The surface this binder covers is a patch of helices, loops and a little strand on the ArnR1-like winged helix-turn-helix domain-containing protein from a Candidatus Bathyarchaeota archaeon. Every structure and binding effect described here is computed, and none is measured.

Target sequence: MRRSRLEIIRGILETARRGATKTQIVYKSNLNFKLADECLARLLKAGYITVHQGNDGRAQFSTTEKGMSFLIELTRLAKAVDEIMNLEEEDKPVEPVSKLGKSY

Starting minibinder, 94 residues: MTKKELKEFAKKFKKEFKKKYKGGIAELDDDILFIEFDNDENGLIIQAFIFPDGTVDYLLFDKETNDLIPPDDPDFQELAEKVEKLIKEVKKLQ

The predicted pose of the binder on its target:
Amino acid sequence: MRRSRLEIIRGILETARRGATKTQIVYKSNLNFKLADECLARLLKAGYITVHQGNDGRAQFSTTEKGMSFLIELTRLAKAVDEIMNLEEEDKPVEPVSKLGKSY
Amino acid sequence: MTKKELKEFAKKFKKEFKKKYKGGIAELDDDILFIEFDNDENGLIIQAFIFPDGTVDYLLFDKETNDLIPPDDPDFQELAEKVEKLIKEVKKLQ
């Protein structure tokens, strides 16, 4: 099922609330690498996230106050739409599947 | 596997991965070995996430739409098995 642009943006902003690396965003937001790059660049340019060097020297993305305000509005609107439709959202990120099922 | 062992495994994995899948992505970030490659033959992109505890999680995408392909799809199983084989081959080199 194809996710909307708003759902992708909401997922990234939520994941980056307390800081996230690009790999964490890719993993949690279920995005291919190219799409993740494009979305992050647009969110950076628009001022919805910032990037900084974390304690380990890796780039970390953090949702700004502007991004948090937008995340709150997106969440409010999503809830309102759900109430109108009397349905829950079915388009949730799919958790990665462990092929092996065993941990070494 | 410790974080140090994962770092050493990642170094070897990246070398072997690049031999097999030119143009693929393999990055060790936040103690997760992230892998992505484009299977040009069917327009699918497979991702794998290798964690320090040895767990490997897979995602399969349609390249054009970014739709997730479910795990019971034969293409998912086929591509995940290719990555699993490479992981096992690299472990034998250690």
């Amino acid at each position: 099922m194809r996710r909307s642009r708003l759902e992708i943006i909401r997922g990234i902003l939520e994941t980056a609330r307390r800081g996230a690396t690009k790999t964490q965003i890719v993993y949690k937001s279920n995005l291919n690498f190219k799409l993740a790059d494009e979305c992050l660049a647009r969110l950076l340019k628009a001022g919805y996230i910032t990037v900084h060097q974390g304690n380990d020297g890796r780039a970390q993305f953090s949702t700004t106050e502007k991004g948090m305000s937008f995340l709150i509005e997106l969440t409010r609107l999503a809830k309102a739409v759900d109430e109108i439709m009397n349905l829950e959202e079915e388009d949730k990120p799919v958790e990665p599947v462990s092929k092996l099922g065993k941990s070494y | 596997m410790t974080k140090k062992e994962l770092k050493e495994f990642a170094k070897k994995f990246k070398k072997e991965f690049k031999k097999k899948y030119k143009g693929g992505i393999a990055e060790l970030d936040d103690d997760i070995l992230f892998i992505e490659f484009d299977n040009d033959e069917n327009g699918l992109i497979i991702q794998a996430f290798i964690f320090p505890d040895g767990t490997v999680d897979y995602l399969l995408f349609d390249k054009e739409t970014n739709d997730l392909i479910p795990p019971d799809d034969p293409d998912f199983q086929e591509l995940a098995e290719k990555v699993e084989k490479l992981i096992k081959e690299v472990k034998k080199l250690q």

Each design alters the working design, the best one so far, and is compared with it. The starting binder has no reliably modelled position on the target.

The first design combines D53S, in a binder loop, with D57L, in strand 4. Neither aspartate has known contacts. For this variant, the predicted strength of binding shrinks. Its placement is also uncertain, so contacts offer no explanation, and the pair is dropped.

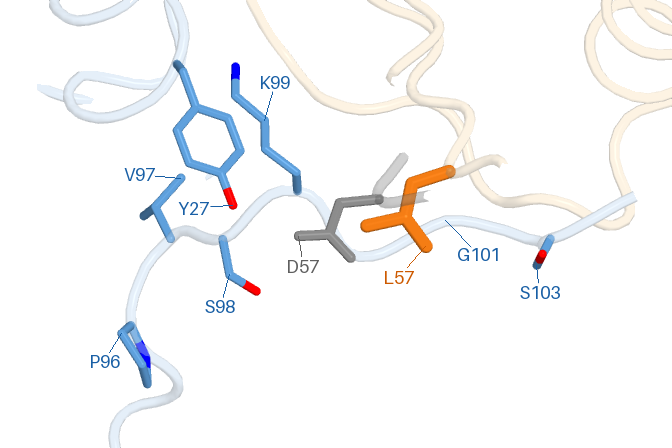
D57L near target Y27 and P96 to K99, with the old side chain gray, the new one orange and target residues blue. Here and below, any dashes link polar atoms that lie close in one sampled model; only those that persist from model to model count as bonds in the text.

D30E and D67Q change loop aspartates whose partners are likewise unknown. Applied to this binder, they are predicted to be roughly neutral. Neither the longer acid nor the amide brings a definite docking, and the start is retained.

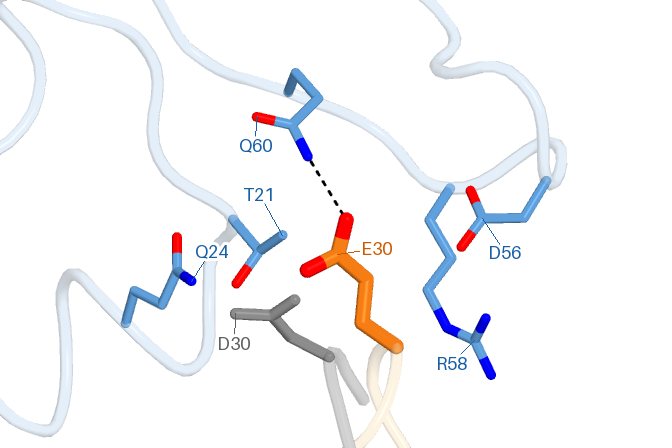
D30E with target T21, Q24, D56, R58 and Q60.

E36S shortens a strand 2 glutamate, again with no assignable contacts. Afterwards, the computed affinity is about the same. The binder still finds no settled position, and E36 stays.

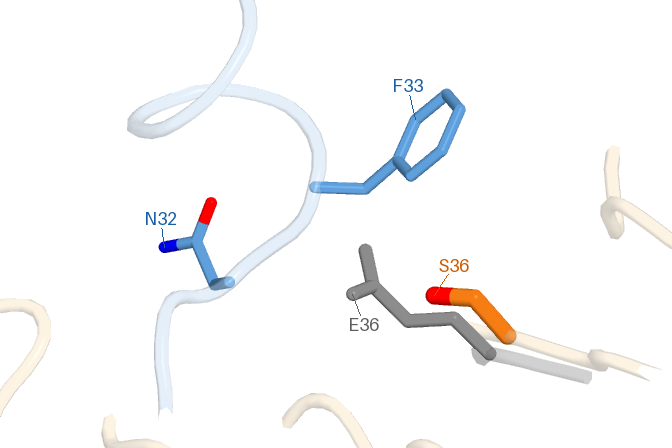
E36S with target N32 and F33.

F34A removes an aromatic ring from strand 2 of the still unplaced binder. This design is predicted to bind far more strongly. It now docks with confidence, with A34 against target F33. The bulky ring probably kept the sheet from approaching that phenylalanine, whereas a methyl group leaves room. This becomes the working design.

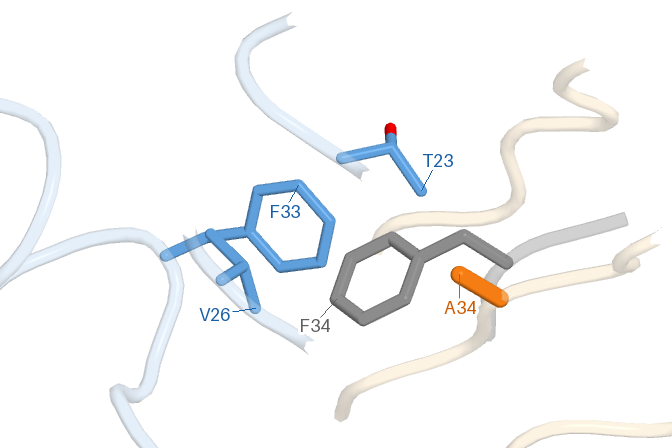
F34A with target T23, V26 and F33.

D67N and L68F alter a loop at the target's N-terminus. Binder D67 touches target M1 and R2 and forms a salt bridge with R2, while L68 hydrogen-bonds to M1, backbone to backbone, and rests against R3. For this variant, predicted binding shrinks sharply. No dependable docking remains. The lost charge, the added bulk or both could be responsible, and neither substitution is kept.

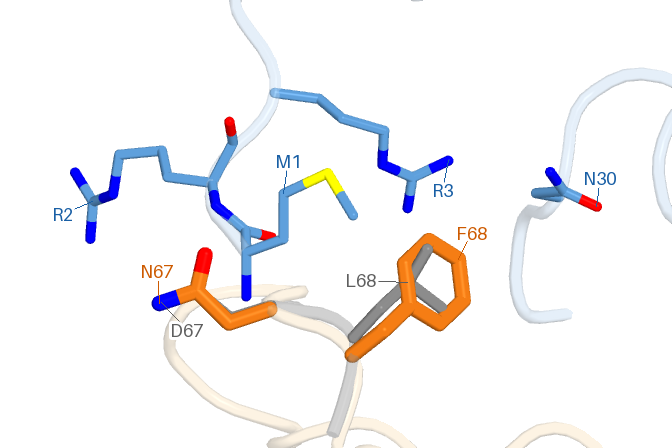
D67N and L68F, laid onto the earlier pose, with target M1, R2, R3 and N30.

E36S is tried on the docked binder, where E36 lies against target N32 and F33 and hydrogen-bonds to the F33 backbone. Here it is predicted to be detrimental. Serine still touches F33 but loses N32 and the hydrogen bond, probably for lack of reach. New contacts elsewhere, from binder D30 to target Q24 and from binder Q47 to target N32 and F33, apparently do not compensate. E36 stays.

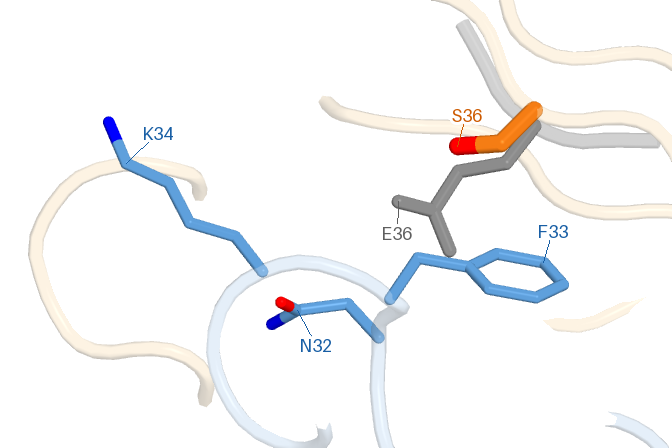
E36S with target N32, F33 and K34.

D30G strips the side chain from a loop residue that only grazes target R58. After it, the modelled affinity is essentially unchanged. The binder shifts, and glycine still brushes R58, suggesting that this acid contributes little. The working design stands.

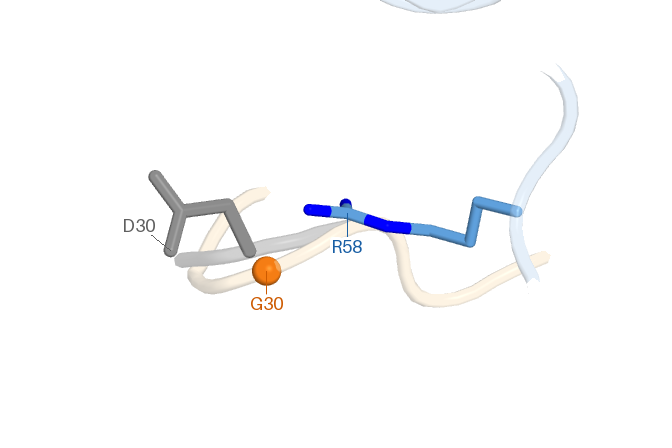
D30G with target R58, the old binder laid onto the new pose.

I50V trims a strand 3 residue with no lasting target contact. This binder is expected to bind about as strongly as the working design. Valine also stays clear of the target, which may explain the indifference, and a hydrogen bond from binder D30 to target Q24 brings no evident gain. I50 is retained.

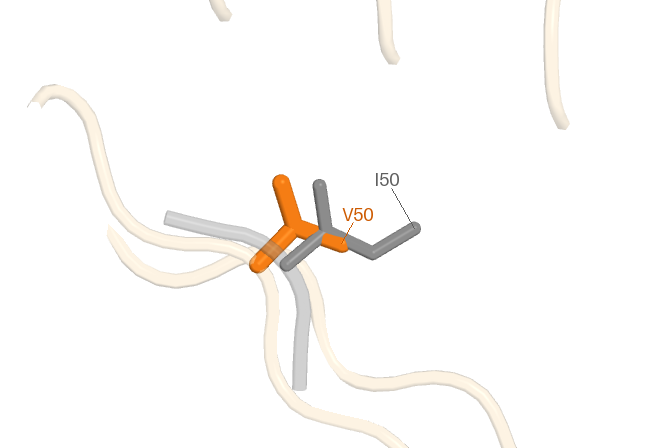
I50V, with no target residue close enough to draw.

T65W and D67Y put large aromatics in the loop where T65 skims target R2 and D67 pairs with its charge and touches M1. The computed strength of binding falls steeply, and the placement becomes uncertain. Both designs that remove the D67 charge fare badly, which suggests the salt bridge matters, although each carries a second, bulky substitution. The pair is discarded.

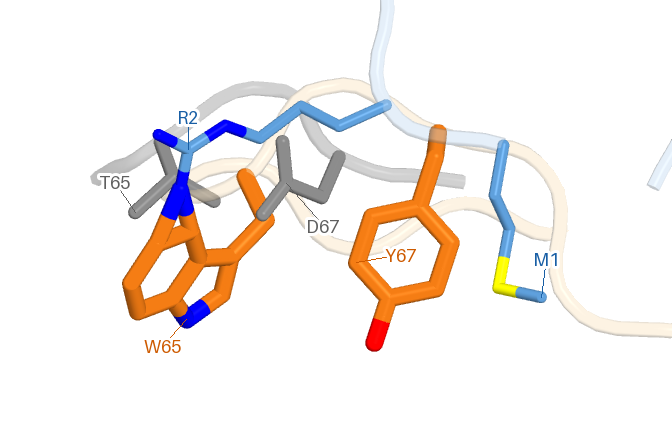
T65W and D67Y with target M1 and R2.

I25L, in strand 1, is combined with D57L. Binder I25 sits against target F33, and D57 hydrogen-bonds to target Y27. Together they are predicted to be very detrimental. The binder no longer docks reliably. Leucine's different branching may fit F33 poorly, or a greasy side chain may be unwelcome by the Y27 hydroxyl, but the effects cannot be separated. Both are dropped.

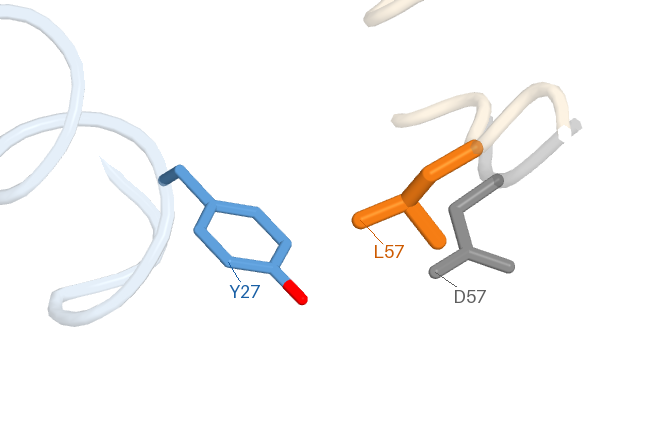
D57L with target Y27.

I45F and F51M change strand 3, where I45 contacts target N32 and F51 lies on target Y27. After these substitutions, the predicted affinity is much lower, and no clear binding position survives. A ring may crowd N32, and a flexible methionine may support Y27 less well than phenylalanine does. Neither is carried forward.

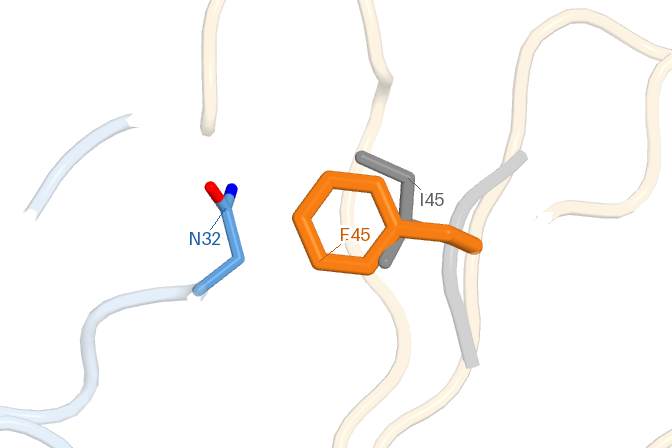
I45F, laid onto the earlier pose, with target N32.

G23D changes a loop glycine with no stable target contact, and E27D shortens a strand 1 glutamate that just reaches target T23. This binder is predicted to bind more strongly. D23 stays off the target, while D27 hydrogen-bonds to T23 and forms a salt bridge with target R58. The shorter acid seems better placed for both partners, though it is not tested alone. Both substitutions join the working design.

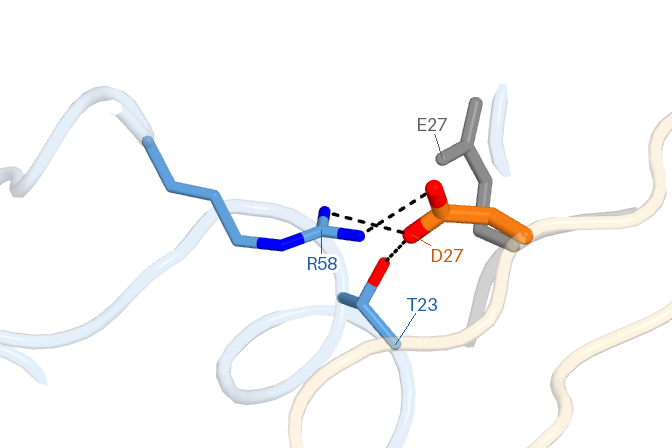
E27D with target T23 and R58.

D29T, in strand 1, comes with F51Y. Binder D29 hydrogen-bonds to target T21, nestles against T21, T23 and R58, and forms a salt bridge with R58, though it sits near the like charge of target D56. F51 rests on target Y27. For this variant, modelled binding shrinks greatly. T29 keeps only T23, while Y51 stays on Y27 and adds a hydrogen bond to it. Binder D30 gains a bond to target Q24, but the D57 bond to target Y27 and the L68 contact with target R3 disappear. Losing the acid is a plausible cause, and the new hydroxyl may also displace D57. The pair is rejected.

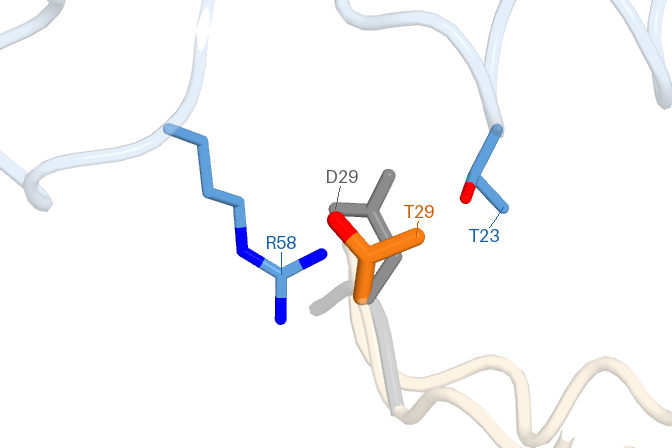
D29T with target T23 and R58, the old binder laid onto the new pose.

I32M changes a strand 2 residue that makes no consistent contact with the target. It is predicted to be beneficial. Methionine settles against target T23 and Y27, probably because its longer, unbranched chain spans a gap that isoleucine cannot. Binder D29 also no longer lies close to target D56, which may ease repulsion. M32 enters the working design.

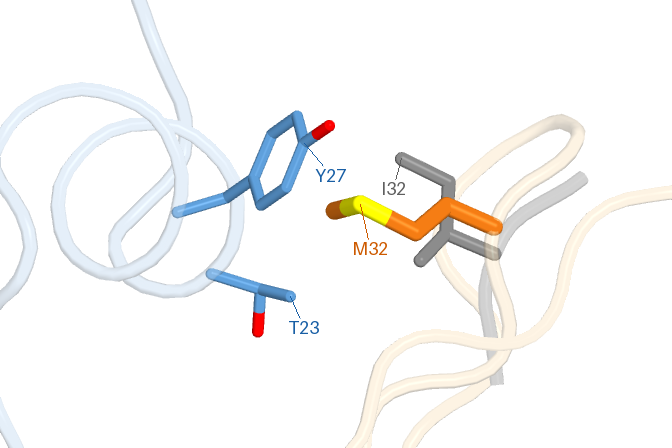
I32M with target T23 and Y27.

N66M replaces a loop asparagine that hydrogen-bonds to target N32 and touches L35. Afterwards, the computed affinity is lower. The binder shifts, and methionine meets N32 without the hydrogen bond or the L35 contact. The site seems to prefer a compact polar group, so N66 stays.

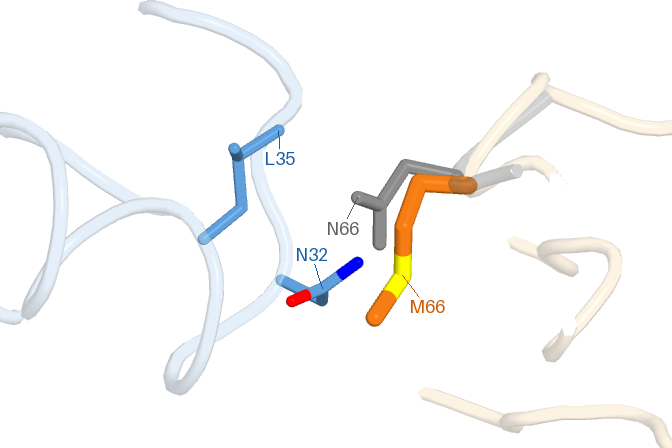
N66M with target N32 and L35.

P71V changes a loop proline with no regular target partner. This binder is expected to bind about as well as the working design. Valine gains no partner either, consistent with a position outside the interface, and P71 is kept.

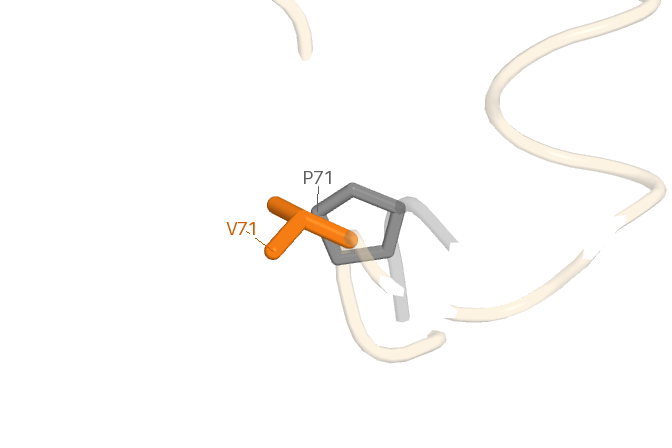
P71V, with no target residue close enough to draw.

Q47N, in strand 3, is paired with D57P. Binder Q47 hydrogen-bonds to the backbone of target L31, and D57 to target Y27. For this variant, the predicted strength of binding persists at about the same level. N47 preserves the backbone bond and adds contact with target N32, while P57 only brushes target Y27, V97 and S98. The D57 hydrogen bond therefore looks dispensable, unless N47 offsets its loss. The working design is unchanged.

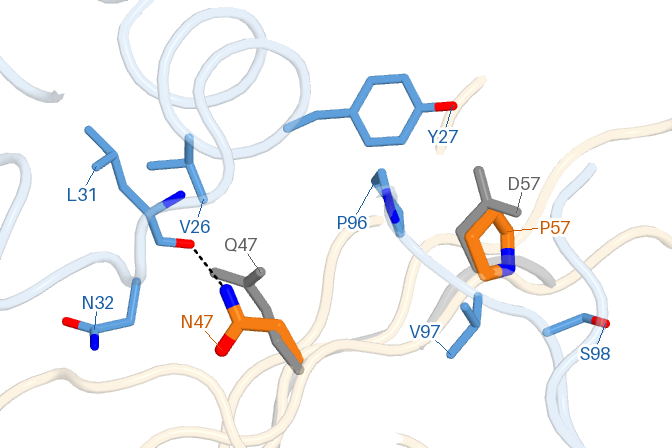
Q47N and D57P with target V26, Y27, L31, N32 and P96 to S98, the old binder laid onto the new pose.

The best design overall carries G23D, E27D, I32M and F34A. It has a confidently modelled interface and is predicted to bind far better than the start.

Final sequence: MTKKELKEFAKKFKKEFKKKYKDGIADLDDDMLAIEFDNDENGLIIQAFIFPDGTVDYLLFDKETNDLIPPDDPDFQELAEKVEKLIKEVKKLQ

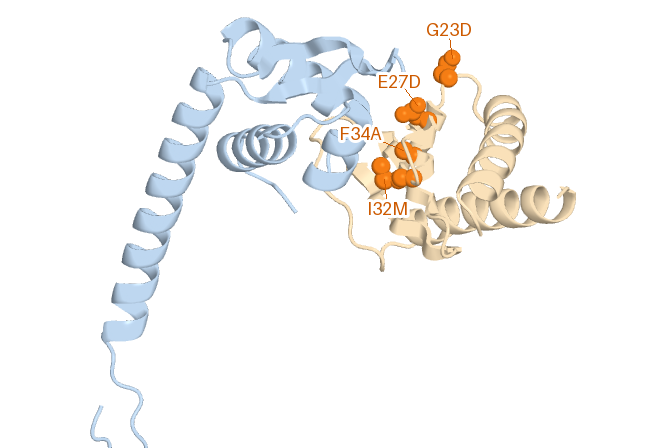
The final complex, with the target pale blue, the binder pale orange and side chains that differ from the start as orange spheres.

The predictions favor a binder sheet that leaves room for target F33, with a small residue at binder position 34, isoleucine at 25, and a glutamate at 36 long enough to reach the F33 backbone. Target Y27 suits the nonpolar cover of binder M32, F49 and F51. Binder L59, F61 and I45 cover the target loop from N30 to N32, with amides at 47 and 66 supplying hydrogen bonds.

The models also favor acids opposite the target's arginines: binder D27 and D29 by target R58, T21 and T23, and binder D67 by target R2, with L68 holding the neighboring M1 and R3. Binder positions 30, 50 and 71 tolerate the changes tried. The predictions argue against a ring at 34, serine at 36 and methionine at 66. Less certainly, since the evidence comes from paired substitutions, they also argue against neutralizing D29 or D67, placing leucine at 57, replacing I25 or F51, and adding aromatic bulk at 45, 65 or 68.